# Mutating a minibinder against SepF

The target was the cell division protein SepF, from environmental samples, and its sequence here may represent a single domain.

Target sequence: MIVHRAVLDDITGIPDILDWLSDGDIVILEMSRLLTAETELKMAVDKIQSFVEADMAGEVIRLGQSRLLLLPSTFDISEGESFAY

Starting minibinder: SRVLRLEGETVLSELPLEEQLRIMRENPAAIRRILSEDYDAQLRAGVVFRFRTSSGEIVEYDIDSLAALFAVYERFKRNGRRYRRFIRRLYQ

In silico complex, binder last:
């Protein structure tokens, strides 16, 4: 289990974050550089939340004022998929 | 191009994951208190949190690692059947 620590400088960095999560890794994301770019911050958070929570069944957890903890769905096994009962 | 800067990677599996989850299970109130206090100040100060393993060794976590591991523990606790099967797999 790998934890990536990264700083998001703009929304074009989001695909790499989603790739890490898709590989089953955890991400701690620093967004302090976006705090003065309200529109871009909102777009980034909305996109990350939608993918992680709606599409992936992961979790987005706020840490302090400017960090997100992103959990993949690595520990969830589809009920229809056989992961040995 | 300044898109995403990787600050580092941590492999939380240096200890057996069951041992790390045991530490979370045995210290939930203390860990919740740590994570609910001034997170940013603790992070900036570089505070480390020390726990004793079942073998008597000391493991250290920074606040980000502690938060990640506790969130994993809490997610597994919510999914108790998946948690028990996951732990069993780690020891085969």

All structures and effects on binding were predicted by computer, and none was measured.

## Trial 1: Ile87→Met

Let's talk about Ile87→Met, which was predicted to help binding. This position lay in the binder's fourth helix, where neither the branched isoleucine nor the more flexible methionine made steady contact with SepF. The contacts therefore did not explain the gain. The variant became the working design.

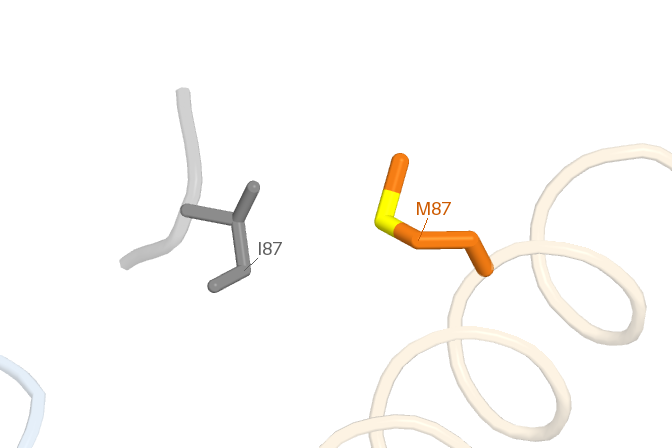
Ile87→Met, with the old binder laid onto the new pose, the old side chain gray and the new one orange; target residues, blue in these close-ups, are too distant to appear here. In every panel, a dashed line is a polar contact in that particular model; the discussion ignores those that don't recur across predictions.

## Trial 2: Tyr39→Leu/Asp64→Ala/Ala68→Leu/Arg75→Asn

The predicted affinity of Tyr39→Leu/Asp64→Ala/Ala68→Leu/Arg75→Asn was severely compromised. Binder Tyr39, in the second helix, had rested against target Leu63 and Gly64. In the binder's third helix, Asp64 had formed salt bridges with target Arg5 and Arg67, Ala68 had touched target Ile26, and Arg75 had paired with target Glu59 while hydrogen-bonding to the backbone of target Ala57, Pro72 and Ser73.

The variant could not be placed reliably on SepF and was dropped. Losing charged partners was a plausible cause, although no single mutation could be blamed.

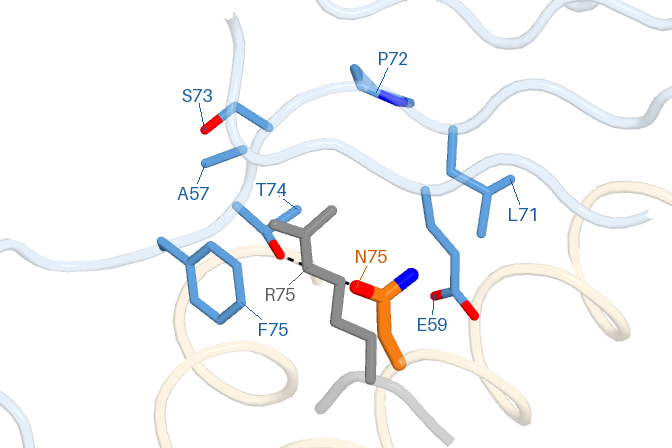
Arg75→Asn, shown with target Ala57, Glu59 and the stretch from Leu71 to Phe75.

## Trial 3: Val3→Pro

Modelled in complex with the target, the Val3→Pro variant seemed about equal as a binder. In the binder's opening loop, proline retained valine's backbone hydrogen bond with target Asp9 and its contacts with target Thr12 and Gly13, though it no longer leaned on target Asp10. Proline lacks a backbone NH but can still accept a hydrogen bond, which may explain why it was tolerated. The working design kept valine.

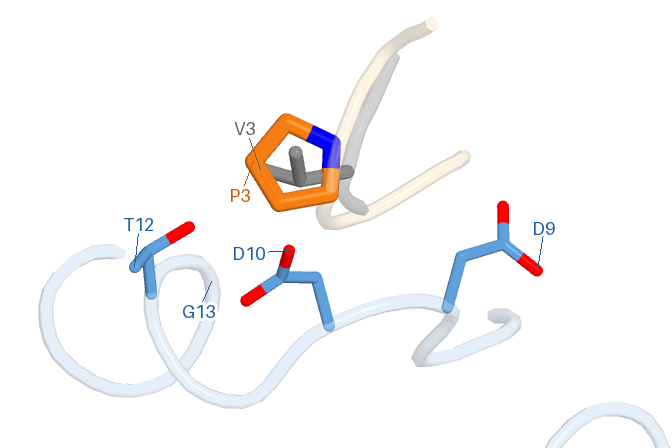
Val3→Pro beside target Asp9, Asp10, Thr12 and Gly13.

## Trial 4: Val3→Arg/Glu9→Asp/Ser13→Glu/Ala68→Gly

For Val3→Arg/Glu9→Asp/Ser13→Glu/Ala68→Gly, the computed call was much worse. No dependable complex emerged, and the set was discarded. Arginine replaced the compact valine beside target Thr12 and Gly13, while aspartate shortened a loop side chain that had reached target Ile2 and hydrogen-bonded to target His4. Glutamate added charge near target Met1, and glycine removed the methyl group that had met target Ile26. Any of these changes could have contributed.

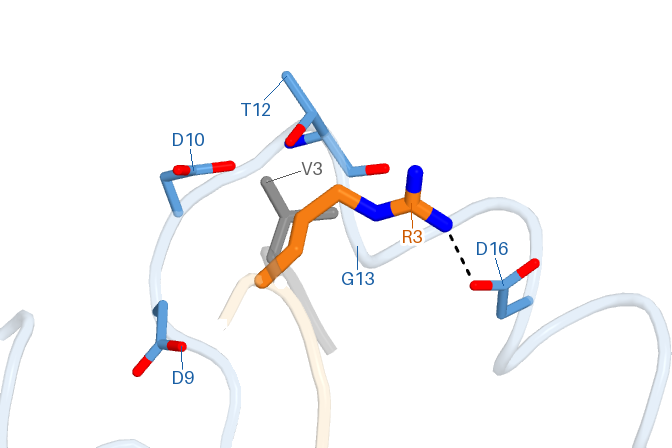
Val3→Arg with target Asp9, Asp10, Thr12, Gly13 and Asp16.

## Trial 5: Leu6→Pro

Turning to Leu6→Pro, the prediction was that it hurt binding. Both residues touched target Trp20 from the binder's first strand, but with proline the binder shifted. Binder Asp62 lost its salt bridge to target Arg5, and binder Tyr39 and Leu43 lost contact with target Gly64 and Arg67, respectively. A new salt bridge joined binder Asp40 to target Arg67.

Proline restricts the backbone, and in this sequence it may have altered how the strand sat. The working design was unchanged.

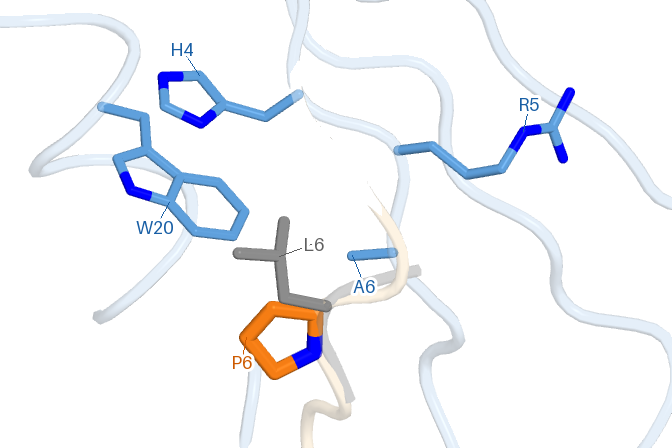
Leu6→Pro alongside target His4, Arg5, Ala6 and Trp20.

## Trial 6: Ser13→Asp

Expected affinity was compromised by Ser13→Asp. The loop serine had only grazed target Met1, and aspartate found no lasting partner. The binder moved, and its Asp40 replaced its Asp64 in pairing with target Arg67 while also coming near the like-charged target Glu30. Binder Tyr39 and Leu43 lost contacts too. The cost may have come from this wider rearrangement, and serine was retained.

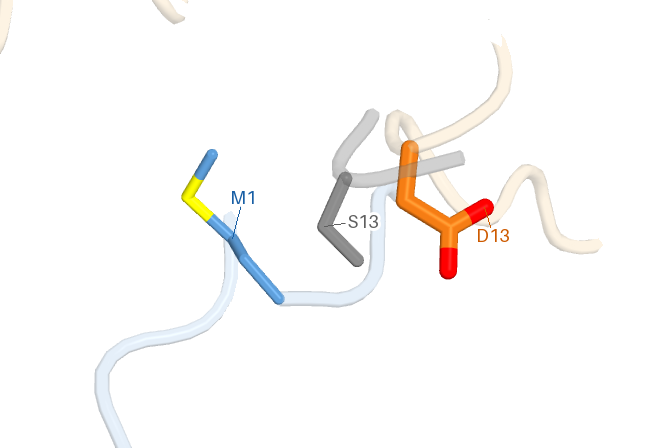
Ser13→Asp near target Met1.

## Trial 7: Arg5→Lys/Ser13→Glu/Ala68→Val/Arg75→Gly

The modelled Arg5→Lys/Ser13→Glu/Ala68→Val/Arg75→Gly variant appeared to be a weaker binder. In the first strand, binder Arg5 had made a salt bridge with target Asp9 and a backbone hydrogen bond with target Val7. Lysine kept the charge, yet merely touched Val7. Binder Gly75 gave up arginine's polar network, and binder Glu13 had no steady contact.

Binder Val68 reached target Val3 and Ile28 as well as Ile26, but the pose shifted and binder Val3 lost its backbone bond to target Asp9. The added nonpolar contact apparently could not offset the losses, and the set was left behind.

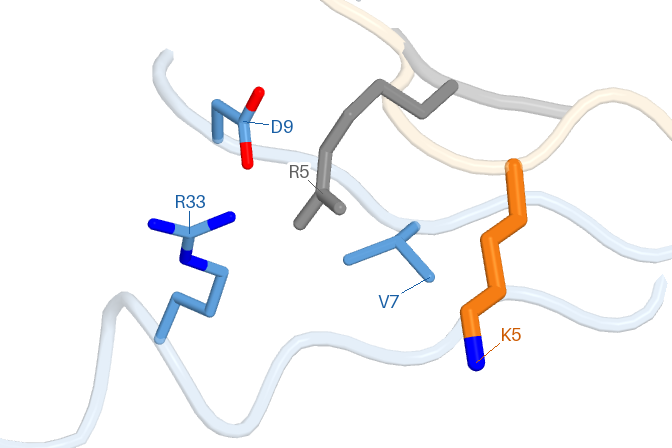
Arg5→Lys with target Val7, Asp9 and Arg33.

## Trial 8: Val3→Ile/Arg5→Glu/Leu12→Ile/Val72→Phe

Val3→Ile/Arg5→Glu/Leu12→Ile/Val72→Phe drew a prediction of far worse binding. With no trustworthy binding mode, it was not carried forward. Glutamate reversed the charge that had paired with target Asp9, making repulsion one possible cause. However, the set also enlarged binder Val3, reshaped binder Leu12, whose backbone had bonded to target Met1, and put a bulky ring where binder Val72 had met target Phe75. These effects could not be separated.

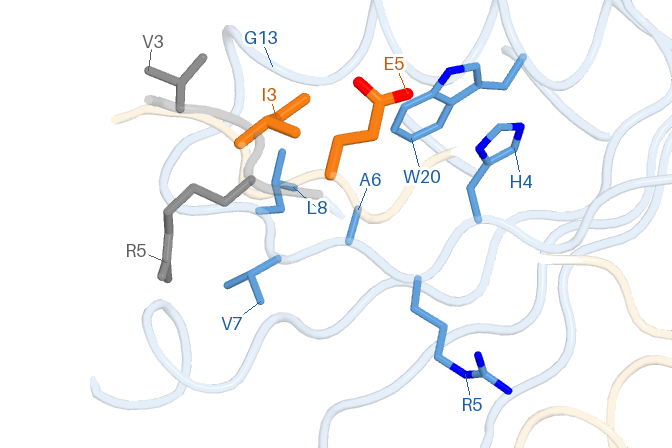
Val3→Ile/Arg5→Glu laid onto the earlier design's pose, with target His4 through Leu8, Gly13 and Trp20.

## Trial 9: Glu7→Val

Consider Glu7→Val, which was computed to hurt binding. The backbone hydrogen bond from this strand position to target Arg5 survived, but the side chain now touched target Arg5 and Ala6 instead of Arg5 and Val7. Although valine generally suits strands, a longer, acidic side chain may have been a better neighbour for the target's arginine. Glutamate stayed.

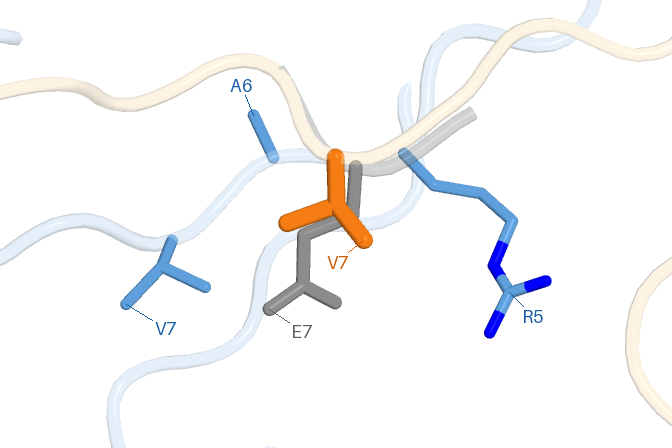
Glu7→Val against target Arg5, Ala6 and Val7.

## Trial 10: Asp62→Gln

With Asp62→Gln, predicted affinity fell into the heavily compromised class. Binder Asp62, in a loop just before the third helix, had formed a salt bridge with target Arg5. Glutamine is both neutral and longer, and the variant yielded no convincing complex. This single mutation suggested that the site depended on aspartate's charge, its geometry or both. The working design kept Asp62.

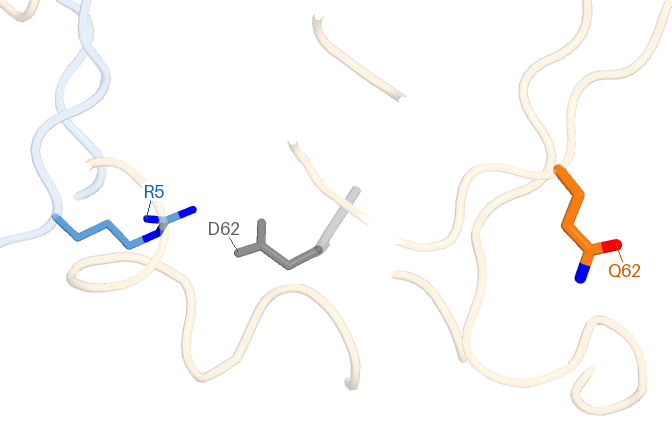
Asp62→Gln laid onto the earlier design's pose, next to target Arg5.

## Trial 11: Arg5→Tyr/Val11→Met/Tyr39→Ile/Val72→His

In the model, Arg5→Tyr/Val11→Met/Tyr39→Ile/Val72→His looked like a much weaker binder. Tyrosine removed the charge facing target Asp9, and methionine lengthened a loop residue that had brushed target Met1. Isoleucine replaced the ring lying on target Leu63 and Gly64, while histidine brought polarity to the contact with target Phe75. The variant's placement was too uncertain to show which change mattered, and none was kept.

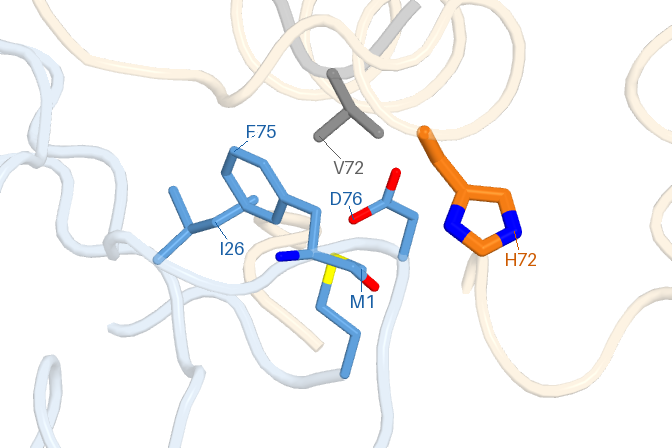
Val72→His laid onto the earlier design's pose, with target Met1, Ile26, Phe75 and Asp76.

## Trial 12: Asp40→Ser

For Asp40→Ser, the predicted verdict was little difference. In the second helix, aspartate had touched target Gly64 and hydrogen-bonded to the backbone of target Gln65, whereas serine held no steady contact. As the pose shifted, binder Tyr39 lost its contacts and binder Leu43 moved from target Arg67 to target Arg5. Binder Thr10 and Leu17 gained contacts with target Val3 and Phe75, respectively, perhaps compensating. The mutation was not adopted.

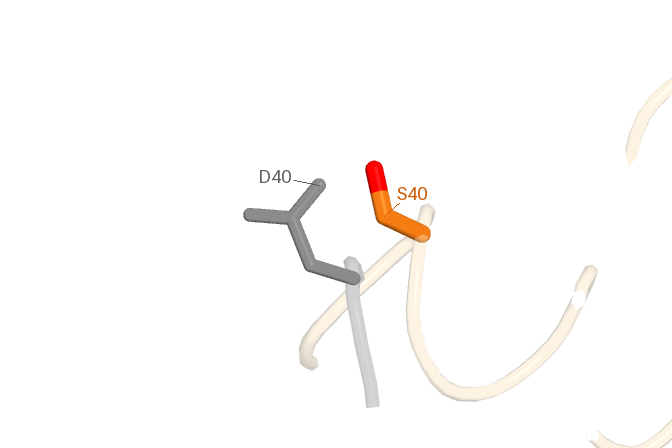
Asp40→Ser, with the old binder laid onto the new pose and no target residue near enough to draw.

## Trial 13: Gly8→Trp/Val11→Phe/Tyr39→Gln/Asp64→Leu

Now take Gly8→Trp/Val11→Phe/Tyr39→Gln/Asp64→Leu, which was predicted to hurt binding badly. Neither new aromatic residue engaged SepF steadily, and the strand's backbone hydrogen bond from binder Gly8 to target Arg5 disappeared. Binder Gln39 only skimmed target Leu63 and Gly64. Binder Leu64 touched target Arg5, Leu63 and Arg67 but could not form salt bridges.

In the shifted pose, binder Val3 and Arg5 also lost their bonds to target Asp9. With damage so widespread, no one mutation could be singled out, and the set was dropped.

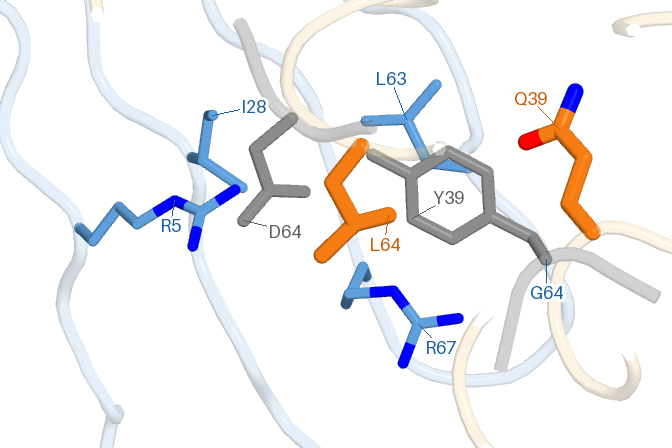
Asp64→Leu/Tyr39→Gln with target Arg5, Ile28, Leu63, Gly64 and Arg67.

## Trial 14: Asp64→Val

Computed affinity was sharply compromised by Asp64→Val. Valine still touched target Arg5 and Arg67, but the salt bridges and the contact with target Ile28 were gone. The binder shifted, and its Val3 lost hold of target Asp9 and Asp10. Binder Asp40 paired with target Arg67 and binder Ala68 gained nonpolar contacts, without rescuing the result.

Together with the alanine and leucine variants, this suggested that the target's arginines needed an acidic partner here. Aspartate was retained.

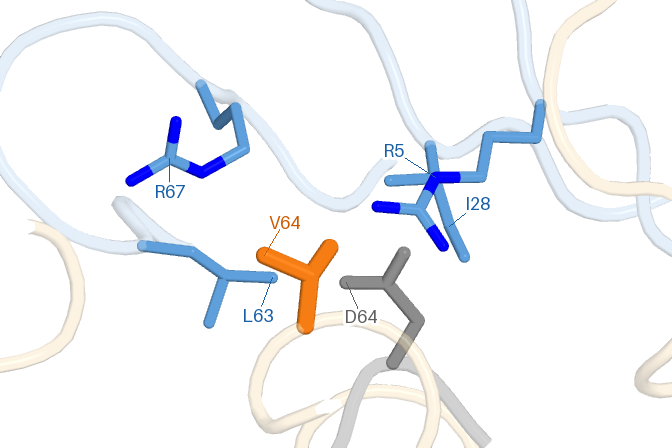
Asp64→Val among target Arg5, Ile28, Leu63 and Arg67.

## Trial 15: Val3→Pro/Leu6→Pro/Thr10→Val/Pro28→Ala

Modelled with SepF, Val3→Pro/Leu6→Pro/Thr10→Val/Pro28→Ala was seemingly a stronger binder, and it became the working design. Binder Pro3 made backbone hydrogen bonds with target Asp10 as well as Asp9, and binder Pro6 stayed against target Trp20. Binder Val10 kept its backbone bond to target Val3, trading threonine's hydrogen bond to target Arg5 for side-chain packing with both residues. Position 28, in the binder's first helix, had no steady contact before or after.

Elsewhere, binder Leu4 gained contact with target Gly13 and binder Ala68 with target Val3, while binder Glu9 and Ser65 lost hydrogen bonds to target His4 and Arg5, respectively. Alone, Val3→Pro had been neutral and Leu6→Pro unfavorable, so the gain may have come from the other mutations or from the combination.

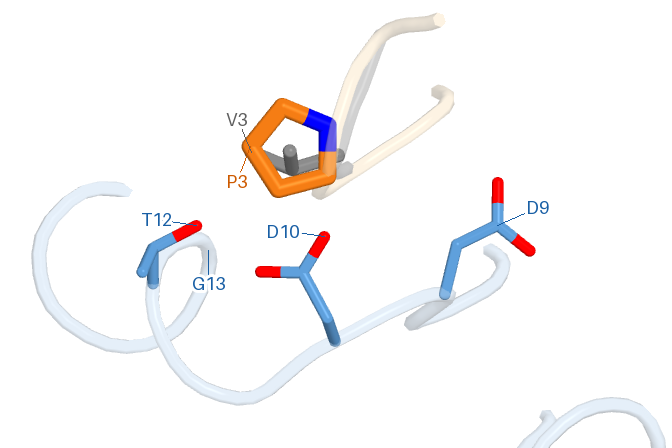
Val3→Pro shown with target Asp9, Asp10, Thr12 and Gly13.

## Trial 16: Asp62→Glu

The computed call on Asp62→Glu was far worse. Glutamate preserved the charge that had paired with target Arg5, adding just one methylene group, yet no reliable complex was obtained. Since glutamine had fared similarly, charge alone seemed insufficient. Aspartate's shorter reach probably suited the salt bridge or the shape of the binder's loop, and it remained in the working design.

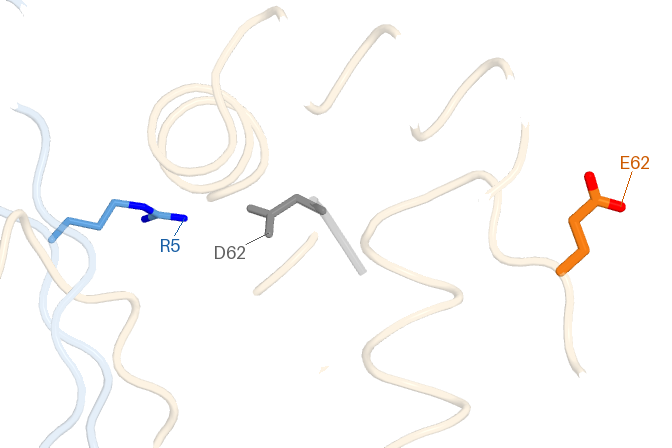
Asp62→Glu laid onto the earlier design's pose, beside target Arg5.

## Trial 17: Leu17→Val

As for Leu17→Val, it was predicted to leave binding about the same. In the binder's first helix, leucine had made glancing contact with target Met1, and valine did likewise with target Ile77. Target Arg67 switched its salt bridge from binder Asp64 to binder Asp40, and binder Arg75 lost its bond to the backbone of target Pro72. Position 17 seemed too peripheral for this trimming to matter much, and leucine was kept.

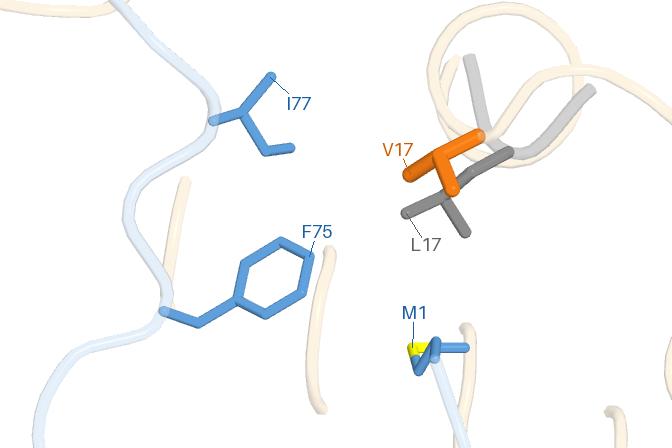
Leu17→Val with target Met1, Phe75 and Ile77.

## Trial 18: Phe86→Asn

Predicted affinity was essentially unaltered by Phe86→Asn. Neither residue steadily contacted SepF from the fourth helix, which probably explains why such a large chemical change mattered so little. Binder Arg75 gained a salt bridge with target Glu59, with no clear overall benefit. The working design stayed as it was.

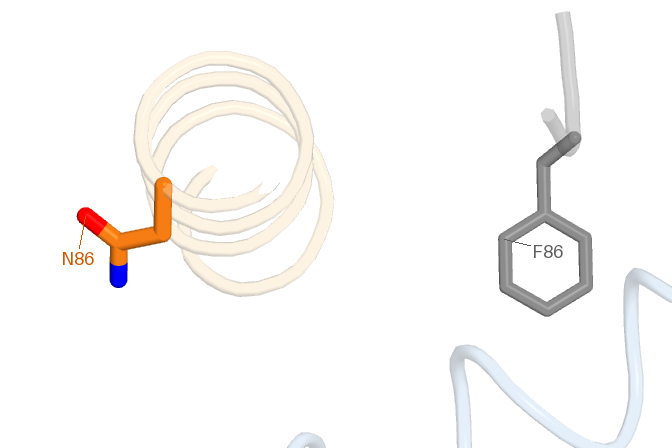
Phe86→Asn, with the old binder laid onto the new pose and no target residue within drawing range.

## The final design

The best design came from trial 15 and carried Val3→Pro/Leu6→Pro/Thr10→Val/Pro28→Ala/Ile87→Met. It was predicted to bind far better than the starting minibinder, with a confidently modelled interface.

Final sequence: SRPLRPEGEVVLSELPLEEQLRIMRENAAAIRRILSEDYDAQLRAGVVFRFRTSSGEIVEYDIDSLAALFAVYERFKRNGRRYRRFMRRLYQ

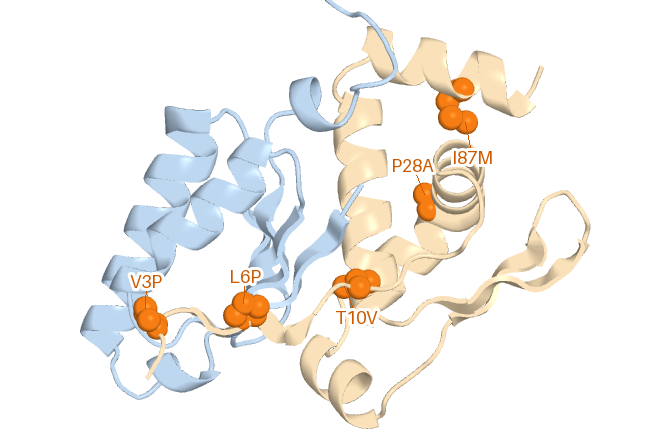
The whole final complex, with the target pale blue, the binder pale orange and side chains that differ from the start as orange spheres.

## What SepF wants from a binder

The predictions favored a binder strand and its flanking loops hydrogen-bonded to the backbone of target Val3, Arg5, Val7, Asp9 and Asp10. Along this segment, the best design placed Leu4 against a largely nonpolar patch including target Leu8, Ile17 and Trp20, Arg5 opposite target Asp9, and Glu7 beside target Arg5. Prolines at binder positions 3 and 6 were favored only as part of the set that included Val10 and Ala28.

The clearest preference was for aspartate at binder positions 62 and 64, facing target Arg5 and, for position 64, target Arg67. The best design also kept small nonpolar residues at 67, 68, 71 and 72, Tyr39 against target Leu63 and Gly64, and Arg75 bonded to the target backbone. Those positions were never mutated alone, so their requirements were less certain. Binder positions 17, 40 and 86 each tolerated the substitution tried.

The predictions argued against lengthening binder Asp62, replacing Asp64 with a nonpolar residue, swapping Glu7 for valine, putting aspartate at position 13, or introducing Pro6 on its own.